# Side-chain replacements in a minibinder against an archaeal class IV adenylate cyclase

## The starting design

The starting design was a minibinder of 89 residues that laid its third and fourth helices against a class IV adenylate cyclase from a Desulfurococcaceae archaeon. All structures and outcomes described here came from computational prediction rather than measurement, and real binding may differ.

Target sequence, possibly one domain of the protein: MGEALIAPREYEVKVRVEDLESVERKLLSSGWRLEDVVVEEDRYVDLTHCAGSPARQIALRVRLRKSLTKNTFTSELTFKGALIEEEVKAREEITTKLEDPEKVTEILLLSGFPIITVRKKRRIYSTTESKARVYLDEVEGLGNYVEIEVMNPESREEYMKTLNQVKEELGLGKEENIVKSYLELKMEGRGT

Starting binder sequence: GDEEIKKYIKELIKEFKKEIKNANEKEKKVLKELIELIKKEGKGKSQSEISFMLRAFLMDAVGADSELSWSSLSDIVRNVIIKVRRRNR

Backbone model:
């Protein structure tokens, strides 16, 4: 009981939009506040061939992140593990900071790994009245997305209720929920 | 030591100047500013610290100007760093 390894869980969806400014105006008029503006370059290595089963997708991510509001620059290496539970999108994530992300990238390239890069500009919104965070993303080569993440929901029901409330508030209630990562979306565009 | 990093800095500047030849006007401006950053701040830093500084500068630039090609500039910076490091092995 006391030694259970609980993997971090992501409770999020994406919605493709044409106009981020329209969504931003709705956020601001509804009392959401801009928390940060970040620029992120994610360099992915797909390690699924090492997982023992194609259904158990695993990856490495080298992330470069610049906060434009806080003027900070960080980089990290993350292992993104296979889905642990199908009904709740949960996977093990292990992260460490990097002193030299370019050297780590070179190591991966020389080791024979192809790298897929996702680049985005992200505006981050939050409010004290919701567990949700809303991300307004301009993703290079993929277009504009609104990502809605629900922080620490107590249940799937609370997650879905919160998600639907935020979607309605933003005028996105009829839009399709996208559960794929930006990596998955980019790989589909490469000729799946 | 100091002589190794001075040589590394000289080679970085040389390679970035080569990239300027094929860059568009906005990219040329960023690359020239990056060269000036190396000249002003590179002394006393390790190769890793210089790489980190250049990447931070690049990400500021692409964040501030949506007309810059992020992928093009990112590739240029990475490829120059790798090329120069391989020479200094």
């Amino acid at each position: 009981m006391g030694e259970a390894l609980i993997a971090p869980r992501e409770y999020e969806v994406k919605v493709r939009v044409e106009d981020l400014e329209s969504v931003e105006r709705k956020l601001l008029s509804s009392g959401w506040r801009l928390e940060d503006v970040v620029v992120e370059e994610d360099r992915y290595v797909d390690l699924t061939h090492c997982a023992g089963s194609p259904a158990r997708q695993i990856a490495l991510r080298v992330r470069l992140r610049k906060s434009l509001t806080k003027n900070t620059f960080t980089s990290e290496l993350t292992f993104k593990g296979a889905l642990i539970e199908e009904e709740v999108k949960a996977r093990e994530e292990i992260t460490t900071k990097l002193e030299d992300p370019e050297k780590v990238t070179e190591i991966l390239l020389l080791s024979g790994f192809p790298i897929i890069t996702v680049r985005k500009k992200r505006r981050i919104y939050s409010t004290t009245e919701s567990k949700a965070r809303v991300y307004l993303d301009e993703v290079e080569g993929l277009g504009n997305y609104v990502e809605i993440e629900v922080m620490n929901p107590e249940s799937r029901e609370e997650y879905m209720k919160t998600l639907n409330q935020v979607k309605e508030e933003l005028g996105l209630g009829k839009e399709e929920n996208i559960v794929k990562s930006y990596l998955e979306l980019k790989m589909e565009g490469r000729g799946t | 030591g100091d002589e190794e990093i001075k040589k590394y800095i000289k080679e970085l500047i040389k390679e970035f100047k080569k990239e300027i030849k094929n860059a568009n006007e906005k990219e040329k401006k960023v690359l020239k500013e990056l060269i000036e950053l190396i000249k002003k701040e590179g002394k006393g830093k390790s190769q890793s610290e210089i790489s980190f500084m250049l990447r931070a500068f690049l990400m500021d630039a692409v964040g501030a100007d949506s007309e810059l090609s992020w992928s093009s500039l990112s590739d240029i910076v990475r490829n120059v760093i790798i090329k120069v490091r391989r020479r200094n092995r």

Binder helix 3 covered a largely nonpolar patch on the target's strands. Its Phe52, Arg55, Ala56 and Met59 gathered around target Phe73, with Met59 also reaching target Val39, Glu40, Leu64 and Lys66. On either side, binder Ser48 formed a hydrogen bond to target Asp100, and binder Asp60 a salt bridge to target Lys66.

Helix 4 met a more charged surface. Binder Trp70 lay against the target strands bearing Glu41 and Arg119, while binder Asp75, Arg85 and Arg86 paired with target Arg119, Asp100 and Glu106, respectively. Binder Arg55 and Arg78 both sat near target Arg43.

Each mutant was made from, and compared with, the best design up to that point, termed the baseline.

## Met59→Leu

The replacement Met59→Leu, in binder helix 3, was predicted to be severely damaging. Methionine had stretched across target Val39, Leu64 and Phe73, whereas the mutant could not be placed reliably on the target, leaving no new contacts to examine. Leucine is similarly hydrophobic but shorter and branched, so the site may have depended on methionine's reach and flexibility. The starting design remained the baseline.

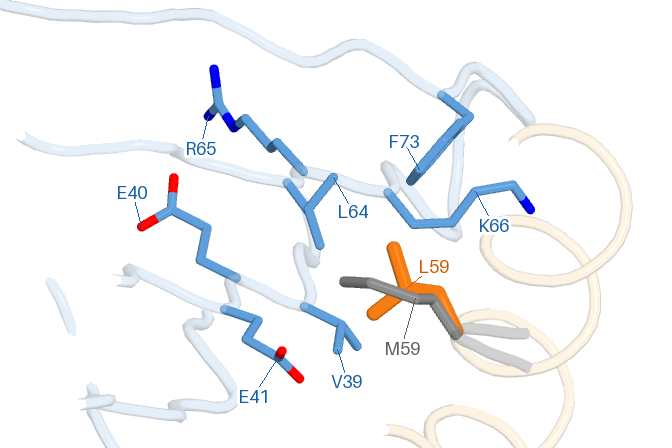
Met59→Leu laid onto the baseline pose near target Val39, Leu64 and Phe73, with the old side chain in gray, the new one in orange and target residues in blue. These views use one predicted model apiece and draw its polar contacts as dashes; the description keeps to bonds found in a majority of the models.

## Ser48→Asp and Phe52→Gln

A mutant combining Ser48→Asp and Phe52→Gln in helix 3 was predicted to bind far worse. Asp48 gained a salt bridge to target Lys103, but set a negative charge beside target Asp100, where serine had made a hydrogen bond. Gln52 still touched target Phe73 but lacked phenylalanine's contact with target Pro101. Charge repulsion, reduced packing or both could have been responsible, and neither replacement was kept.

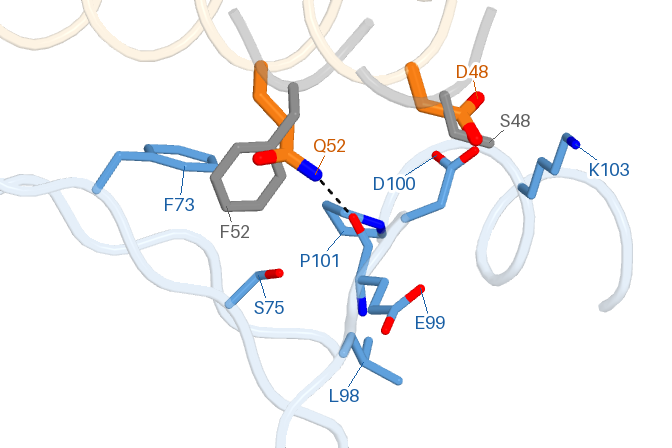
Ser48→Asp and Phe52→Gln with target Phe73, Asp100, Pro101 and Lys103.

## Ala56→Ser and Trp70→Tyr

With Ala56→Ser in helix 3 and Trp70→Tyr in helix 4, predicted affinity decreased sharply. Tyr70 preserved the hydrogen bond to target Glu41 and the contact with Arg119, but no longer covered target Val39, Glu40 or Lys120. Ser56 stayed against target Phe73 and added hydrogen bonding to Lys66. Elsewhere, binder Arg55 gained a salt bridge to target Glu41, and binder Ser71 a hydrogen bond to target Glu140. These polar gains may have been too small to offset the lost packing, although the two replacements could not be judged separately. The baseline was retained.

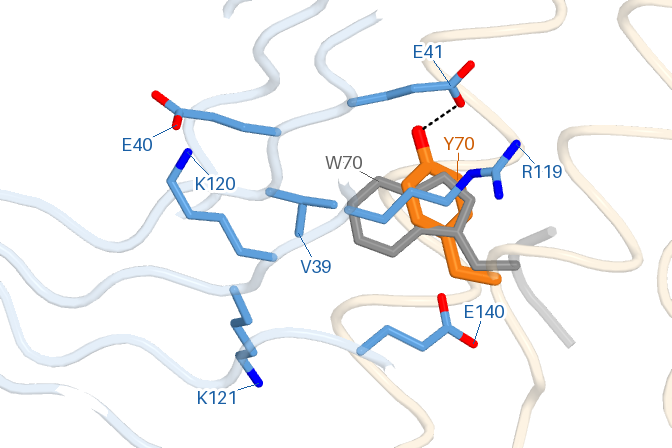
Trp70→Tyr among target Val39, Glu40, Glu41, Arg119 and Lys120.

## Phe52→Asn and Ala56→Gly

The predicted effect of Phe52→Asn together with Ala56→Gly, both in helix 3, was positive. Asn52 gave up the contact with target Pro101 but remained against Phe73 and formed a hydrogen bond to the backbone of target Glu99. Gly56 lost alanine's contact with Phe73, while its backbone bonded to target Lys66. Binder Ile81 also came to rest against target Glu102, and binder Arg85 was no longer close to the like charge of target Lys103. Smaller side chains perhaps let the helix settle more favorably, though neither could be credited alone. This mutant became the baseline.

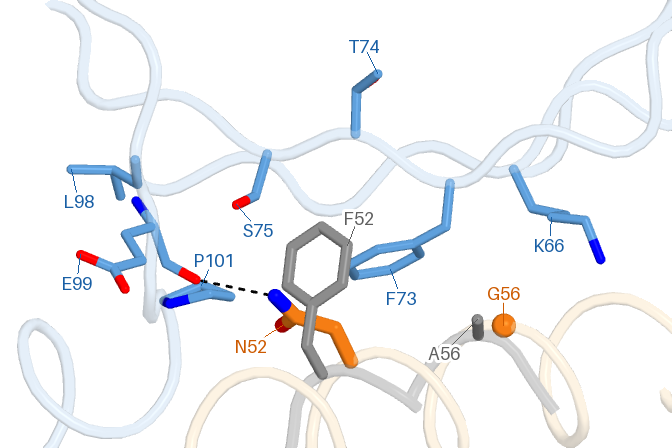
Phe52→Asn and Ala56→Gly facing target Lys66, Phe73, Glu99 and Pro101.

## Ile81→Val and Arg89→Pro

Ile81→Val in helix 4 and Arg89→Pro at the binder's C-terminus were predicted to be tolerated, with essentially no change. The shorter valine lost contact with target Glu102, and proline removed the salt bridge that Arg89 made with target Glu106 in the baseline. The bridge from binder Asp75 to target Arg119 disappeared as well. These interactions therefore seemed to contribute little, as is common for contacts exposed to water. With no gain, the baseline stood.

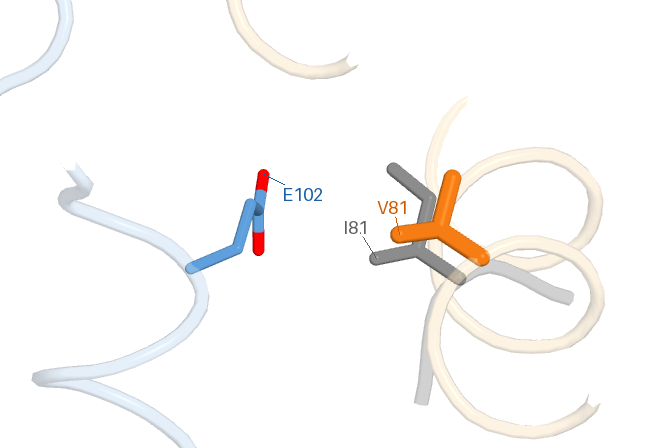
Ile81→Val beside target Glu102.

## Ser51→Asp and Arg78→Lys

Predicted affinity decreased when Ser51→Asp in helix 3 was paired with Arg78→Lys in helix 4. Ser51 had only grazed target Asp100 and Glu102, Arg78 had sat near target Arg43, and neither new residue made a consistent contact. Binder Ser48 lost its hydrogen bond to Asp100, and binder Ile81 its contact with Glu102. An added carboxylate near this acidic stretch of the target plausibly outweighed any relief of repulsion at Arg43. The pair was discarded.

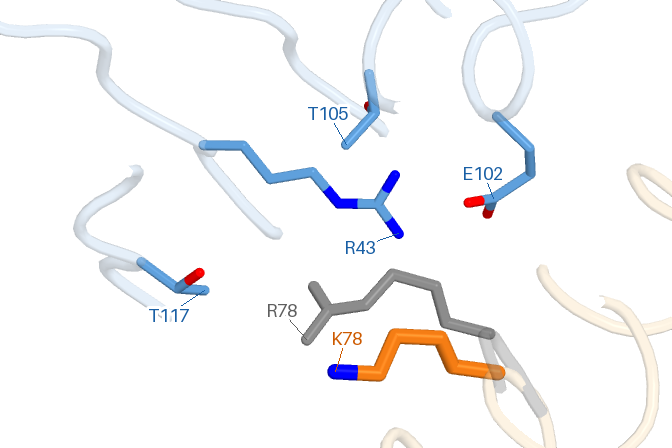
Arg78→Lys near target Arg43, Glu102 and Thr105.

## Met59→Val

Met59→Val in helix 3 had a strongly negative predicted effect. In the baseline, methionine touched target Val39, Glu40, Leu64, Arg65, Lys66 and Phe73; with valine, no dependable binding arrangement emerged. A short side chain branched at the β-carbon probably could not span these strands, and valine is also less suited to a helix. Methionine was retained.

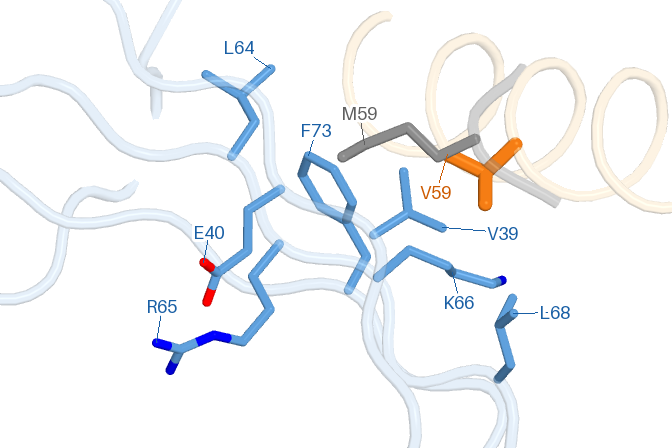
Met59→Val with target Val39, Leu64, Lys66 and Phe73.

## Asn52→Thr and Met59→Leu

The helix 3 mutant carrying Asn52→Thr and Met59→Leu was predicted to bind worse. Thr52 kept the contact with target Phe73 but not the hydrogen bond to the Glu99 backbone. Leu59 could be placed in this background, where it reached all of methionine's partners except target Glu40, and binder Arg55 gained packing against target Glu102. Leucine could thus occupy the site, and the decline may have reflected a poorer fit, the missing hydrogen bond or both. The baseline did not change.

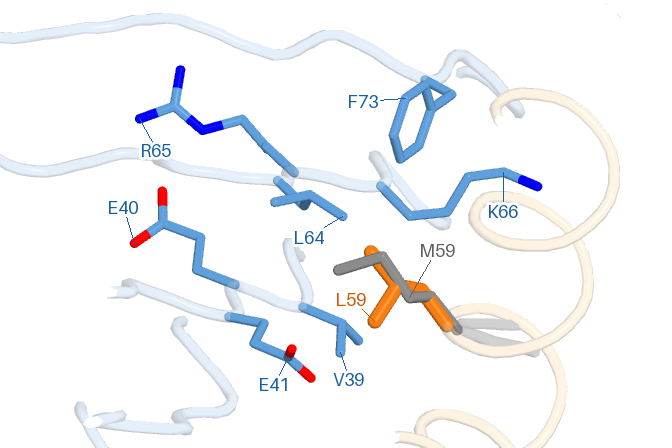
Met59→Leu among target Val39, Glu40, Leu64, Lys66 and Phe73.

## Ser48→Tyr

Ser48→Tyr in helix 3 left predicted affinity about the same. Tyrosine exchanged serine's hydrogen bond to target Asp100 for one to Glu99 and lay against both residues, while binder Ser74 gained a hydrogen bond to target Arg119. This edge of the interface apparently had room for a large ring but drew no net benefit from it, and serine stayed in the baseline.

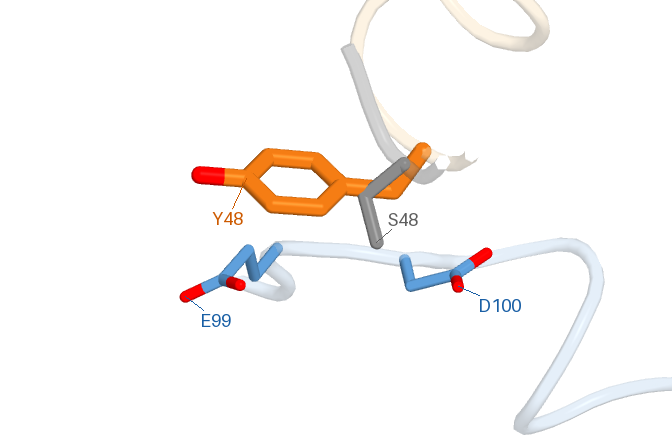
Ser48→Tyr next to target Glu99 and Asp100.

## Asn52→Gln and Arg89→Gln

Combining Asn52→Gln in helix 3 with the terminal Arg89→Gln was predicted to be highly damaging. Like asparagine, Gln52 touched target Phe73 and bonded to the Glu99 backbone, while Gln89 lost the salt bridge to target Glu106. Binder Asp60 ceased to pack against target Lys66, and binder Arg85 came against target Lys103. These contacts did not readily explain so large a decline. Because losing Arg89 had been tolerated earlier, the extra length of Gln52 was the likelier cause, though it was not tested alone. Neither replacement was carried forward.

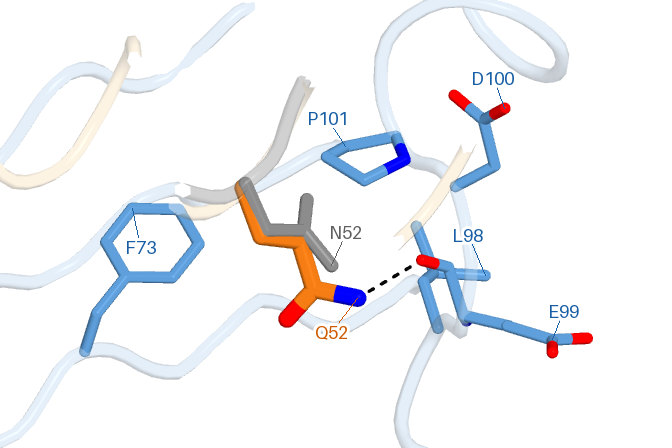
Asn52→Gln with target Phe73, Glu99 and Pro101.

## Trp70→Phe

Trp70→Phe in helix 4 was predicted to be advantageous. Phenylalanine gave up tryptophan's hydrogen bond to target Glu41 and its packing against Glu41 and Lys120, but still covered target Val39, Glu40 and Arg119. Its backbone gained a hydrogen bond to target Glu140, and neighboring binder Ser71 came against Arg119. The earlier tyrosine had kept the Glu41 bond while losing Val39 and Glu40, which suggested that ring placement mattered more than a polar group, although that mutant carried a second replacement. Phe70 joined Asn52 and Gly56 in the baseline.

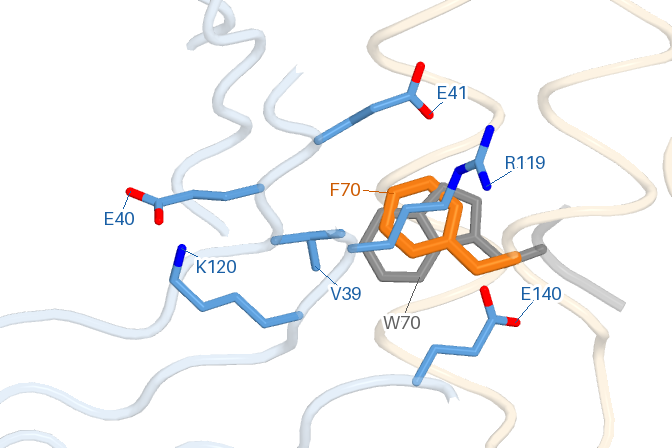
Trp70→Phe amid target Val39, Glu40, Glu41, Arg119 and Glu140.

## Arg55→Met and Met59→Asp

Arg55→Met with Met59→Asp, both in helix 3, caused a large decrease in predicted affinity. Arg55 had formed salt bridges with target Glu41 and Glu102 and, like Met59, had rested on target Leu64 and Phe73. The mutant's position on the target was too uncertain for contacts to be assigned. Burying aspartate against nonpolar residues carries a high desolvation cost and was a likely cause, but a contribution from Met55 could not be excluded. The baseline was kept.

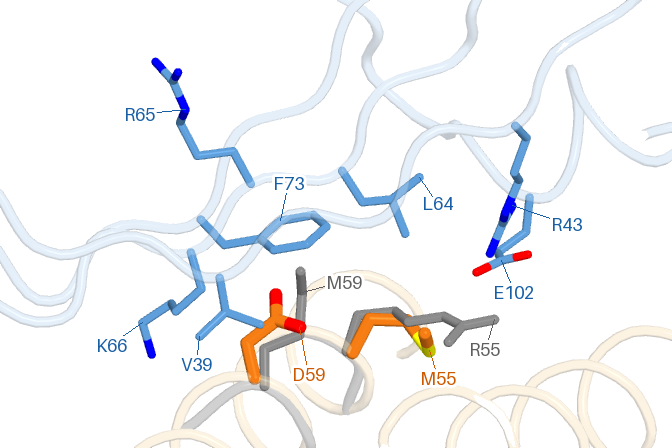
Arg55→Met and Met59→Asp laid onto the baseline pose, with target Val39, Arg43, Leu64, Phe73 and Glu102.

## Ser48→Ala and Ser66→Thr

The predicted effect of Ser48→Ala in helix 3 and Ser66→Thr in the following loop was neutral. Alanine still touched target Asp100 without the hydrogen bond, and threonine, like serine, only brushed target Lys121. The bond from binder position 48 to Asp100 again appeared dispensable. The mutant was not adopted.

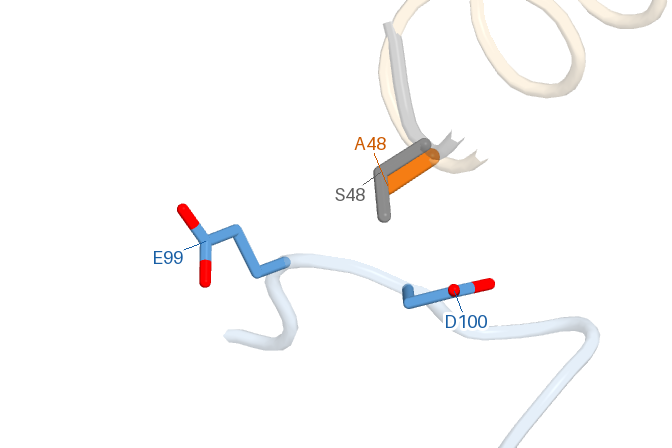
Ser48→Ala beside target Glu99 and Asp100.

## Met59→Asp and Asp60→Gln

With the adjacent helix 3 replacements Met59→Asp and Asp60→Gln, the design was predicted to bind much worse. Met59 had covered the patch around target Leu64 and Phe73, and Asp60 had paired with target Lys66, but no credible complex was obtained for the mutant. Both mutants containing Asp59 behaved this way, pointing to the charge on that patch, although neutral Gln60 would also have forfeited the salt bridge. Both original residues were retained.

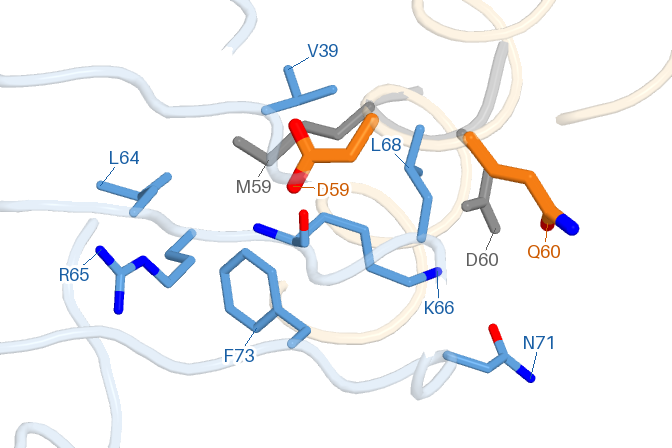
Met59→Asp and Asp60→Gln superimposed on the baseline pose, with target Val39, Leu64, Lys66 and Phe73.

## Arg55→Thr and Arg78→Phe

Predicted affinity increased with Arg55→Thr in helix 3 and Arg78→Phe in helix 4. Both arginines had held positive charge close to target Arg43. Thr55 surrendered the salt bridges to target Glu41 and Glu102 but stayed against Leu64 and Phe73, while Phe78 nestled among target Arg43, Glu102, Thr105 and Leu109. Binder Ile82 regained contact with target Glu106, binder Ser48 traded its Asp100 hydrogen bond for contact with target Glu99, and binder Met59 no longer touched target Glu40 or Arg65. Reduced repulsion and new aromatic packing probably outweighed the losses, though each replacement's share was unknown. Both entered the baseline.

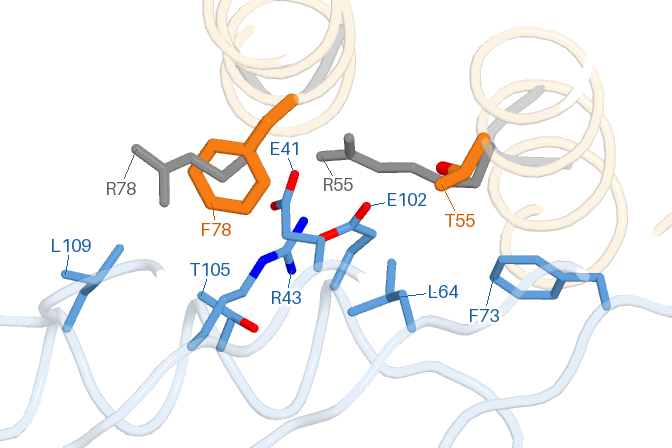
Arg55→Thr and Arg78→Phe with target Arg43, Leu64, Phe73, Glu102, Thr105 and Leu109.

## Arg85→Val

For Arg85→Val in helix 4, the predicted effect was strongly negative. Arginine had formed a salt bridge with target Asp100, whereas valine found no stable partner. Losses extended across the interface: binder Ser48 left target Glu99, binder Phe78 left target Leu109, and the backbone of binder Phe70 lost its bond to target Glu140. The bridge may therefore have helped hold the whole binder in register. Arg85 was retained.

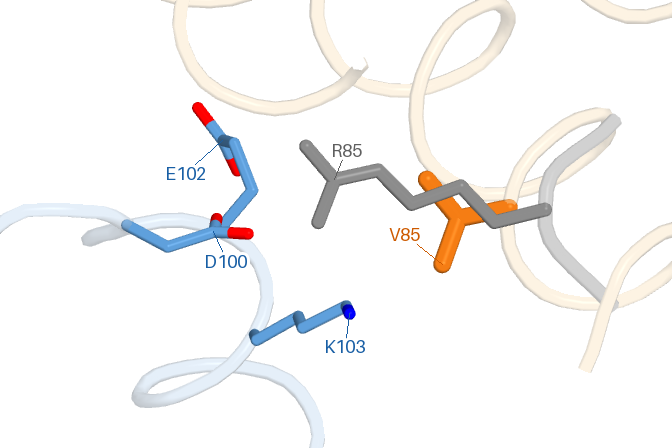
Arg85→Val near target Asp100, Glu102 and Lys103.

## The resulting design and the preferences of the target

The best design carried Phe52→Asn, Arg55→Thr, Ala56→Gly, Trp70→Phe and Arg78→Phe. It was predicted to bind far better than the starting design, and its interface was modelled with confidence.

Final binder sequence: GDEEIKKYIKELIKEFKKEIKNANEKEKKVLKELIELIKKEGKGKSQSEISNMLTGFLMDAVGADSELSFSSLSDIVFNVIIKVRRRNR

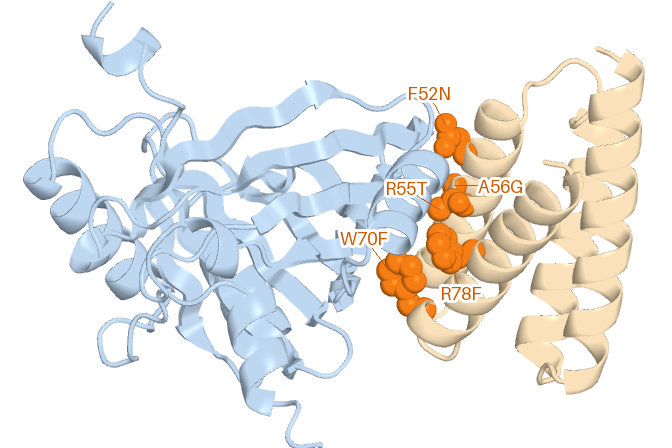
The whole final complex, with the target in pale blue, the binder in pale orange and side chains that differ from the start as orange spheres.

The predictions favored hydrophobic anchors supported by well-placed polar contacts. On binder helix 3, they favored a long, flexible methionine at position 59 over target Val39, Leu64 and Phe73, together with the pair Asn52 and Gly56, which bonded to the target's Glu99 backbone and to Lys66. On helix 4, they favored phenylalanine at 70 against target Val39 and Arg119, and arginine at 85 to reach target Asp100. Around target Arg43, uncharged Thr55 and aromatic Phe78 were together preferred to two arginines. Binder Asp60, Ser71 and Ser74 supplied further polar contacts whose individual worth was not tested, while positions 48, 66, 81 and 89 accepted some variation.

The predictions argued against shorter, branched or charged residues at binder position 59, and against replacing the arginine at 85 with a small nonpolar residue. With less certainty, because the evidence came from paired replacements, they also disfavored glutamine or threonine at 52, tyrosine at 70, and aspartate at 48 or 51 beside the target's acidic Asp100 and Glu102.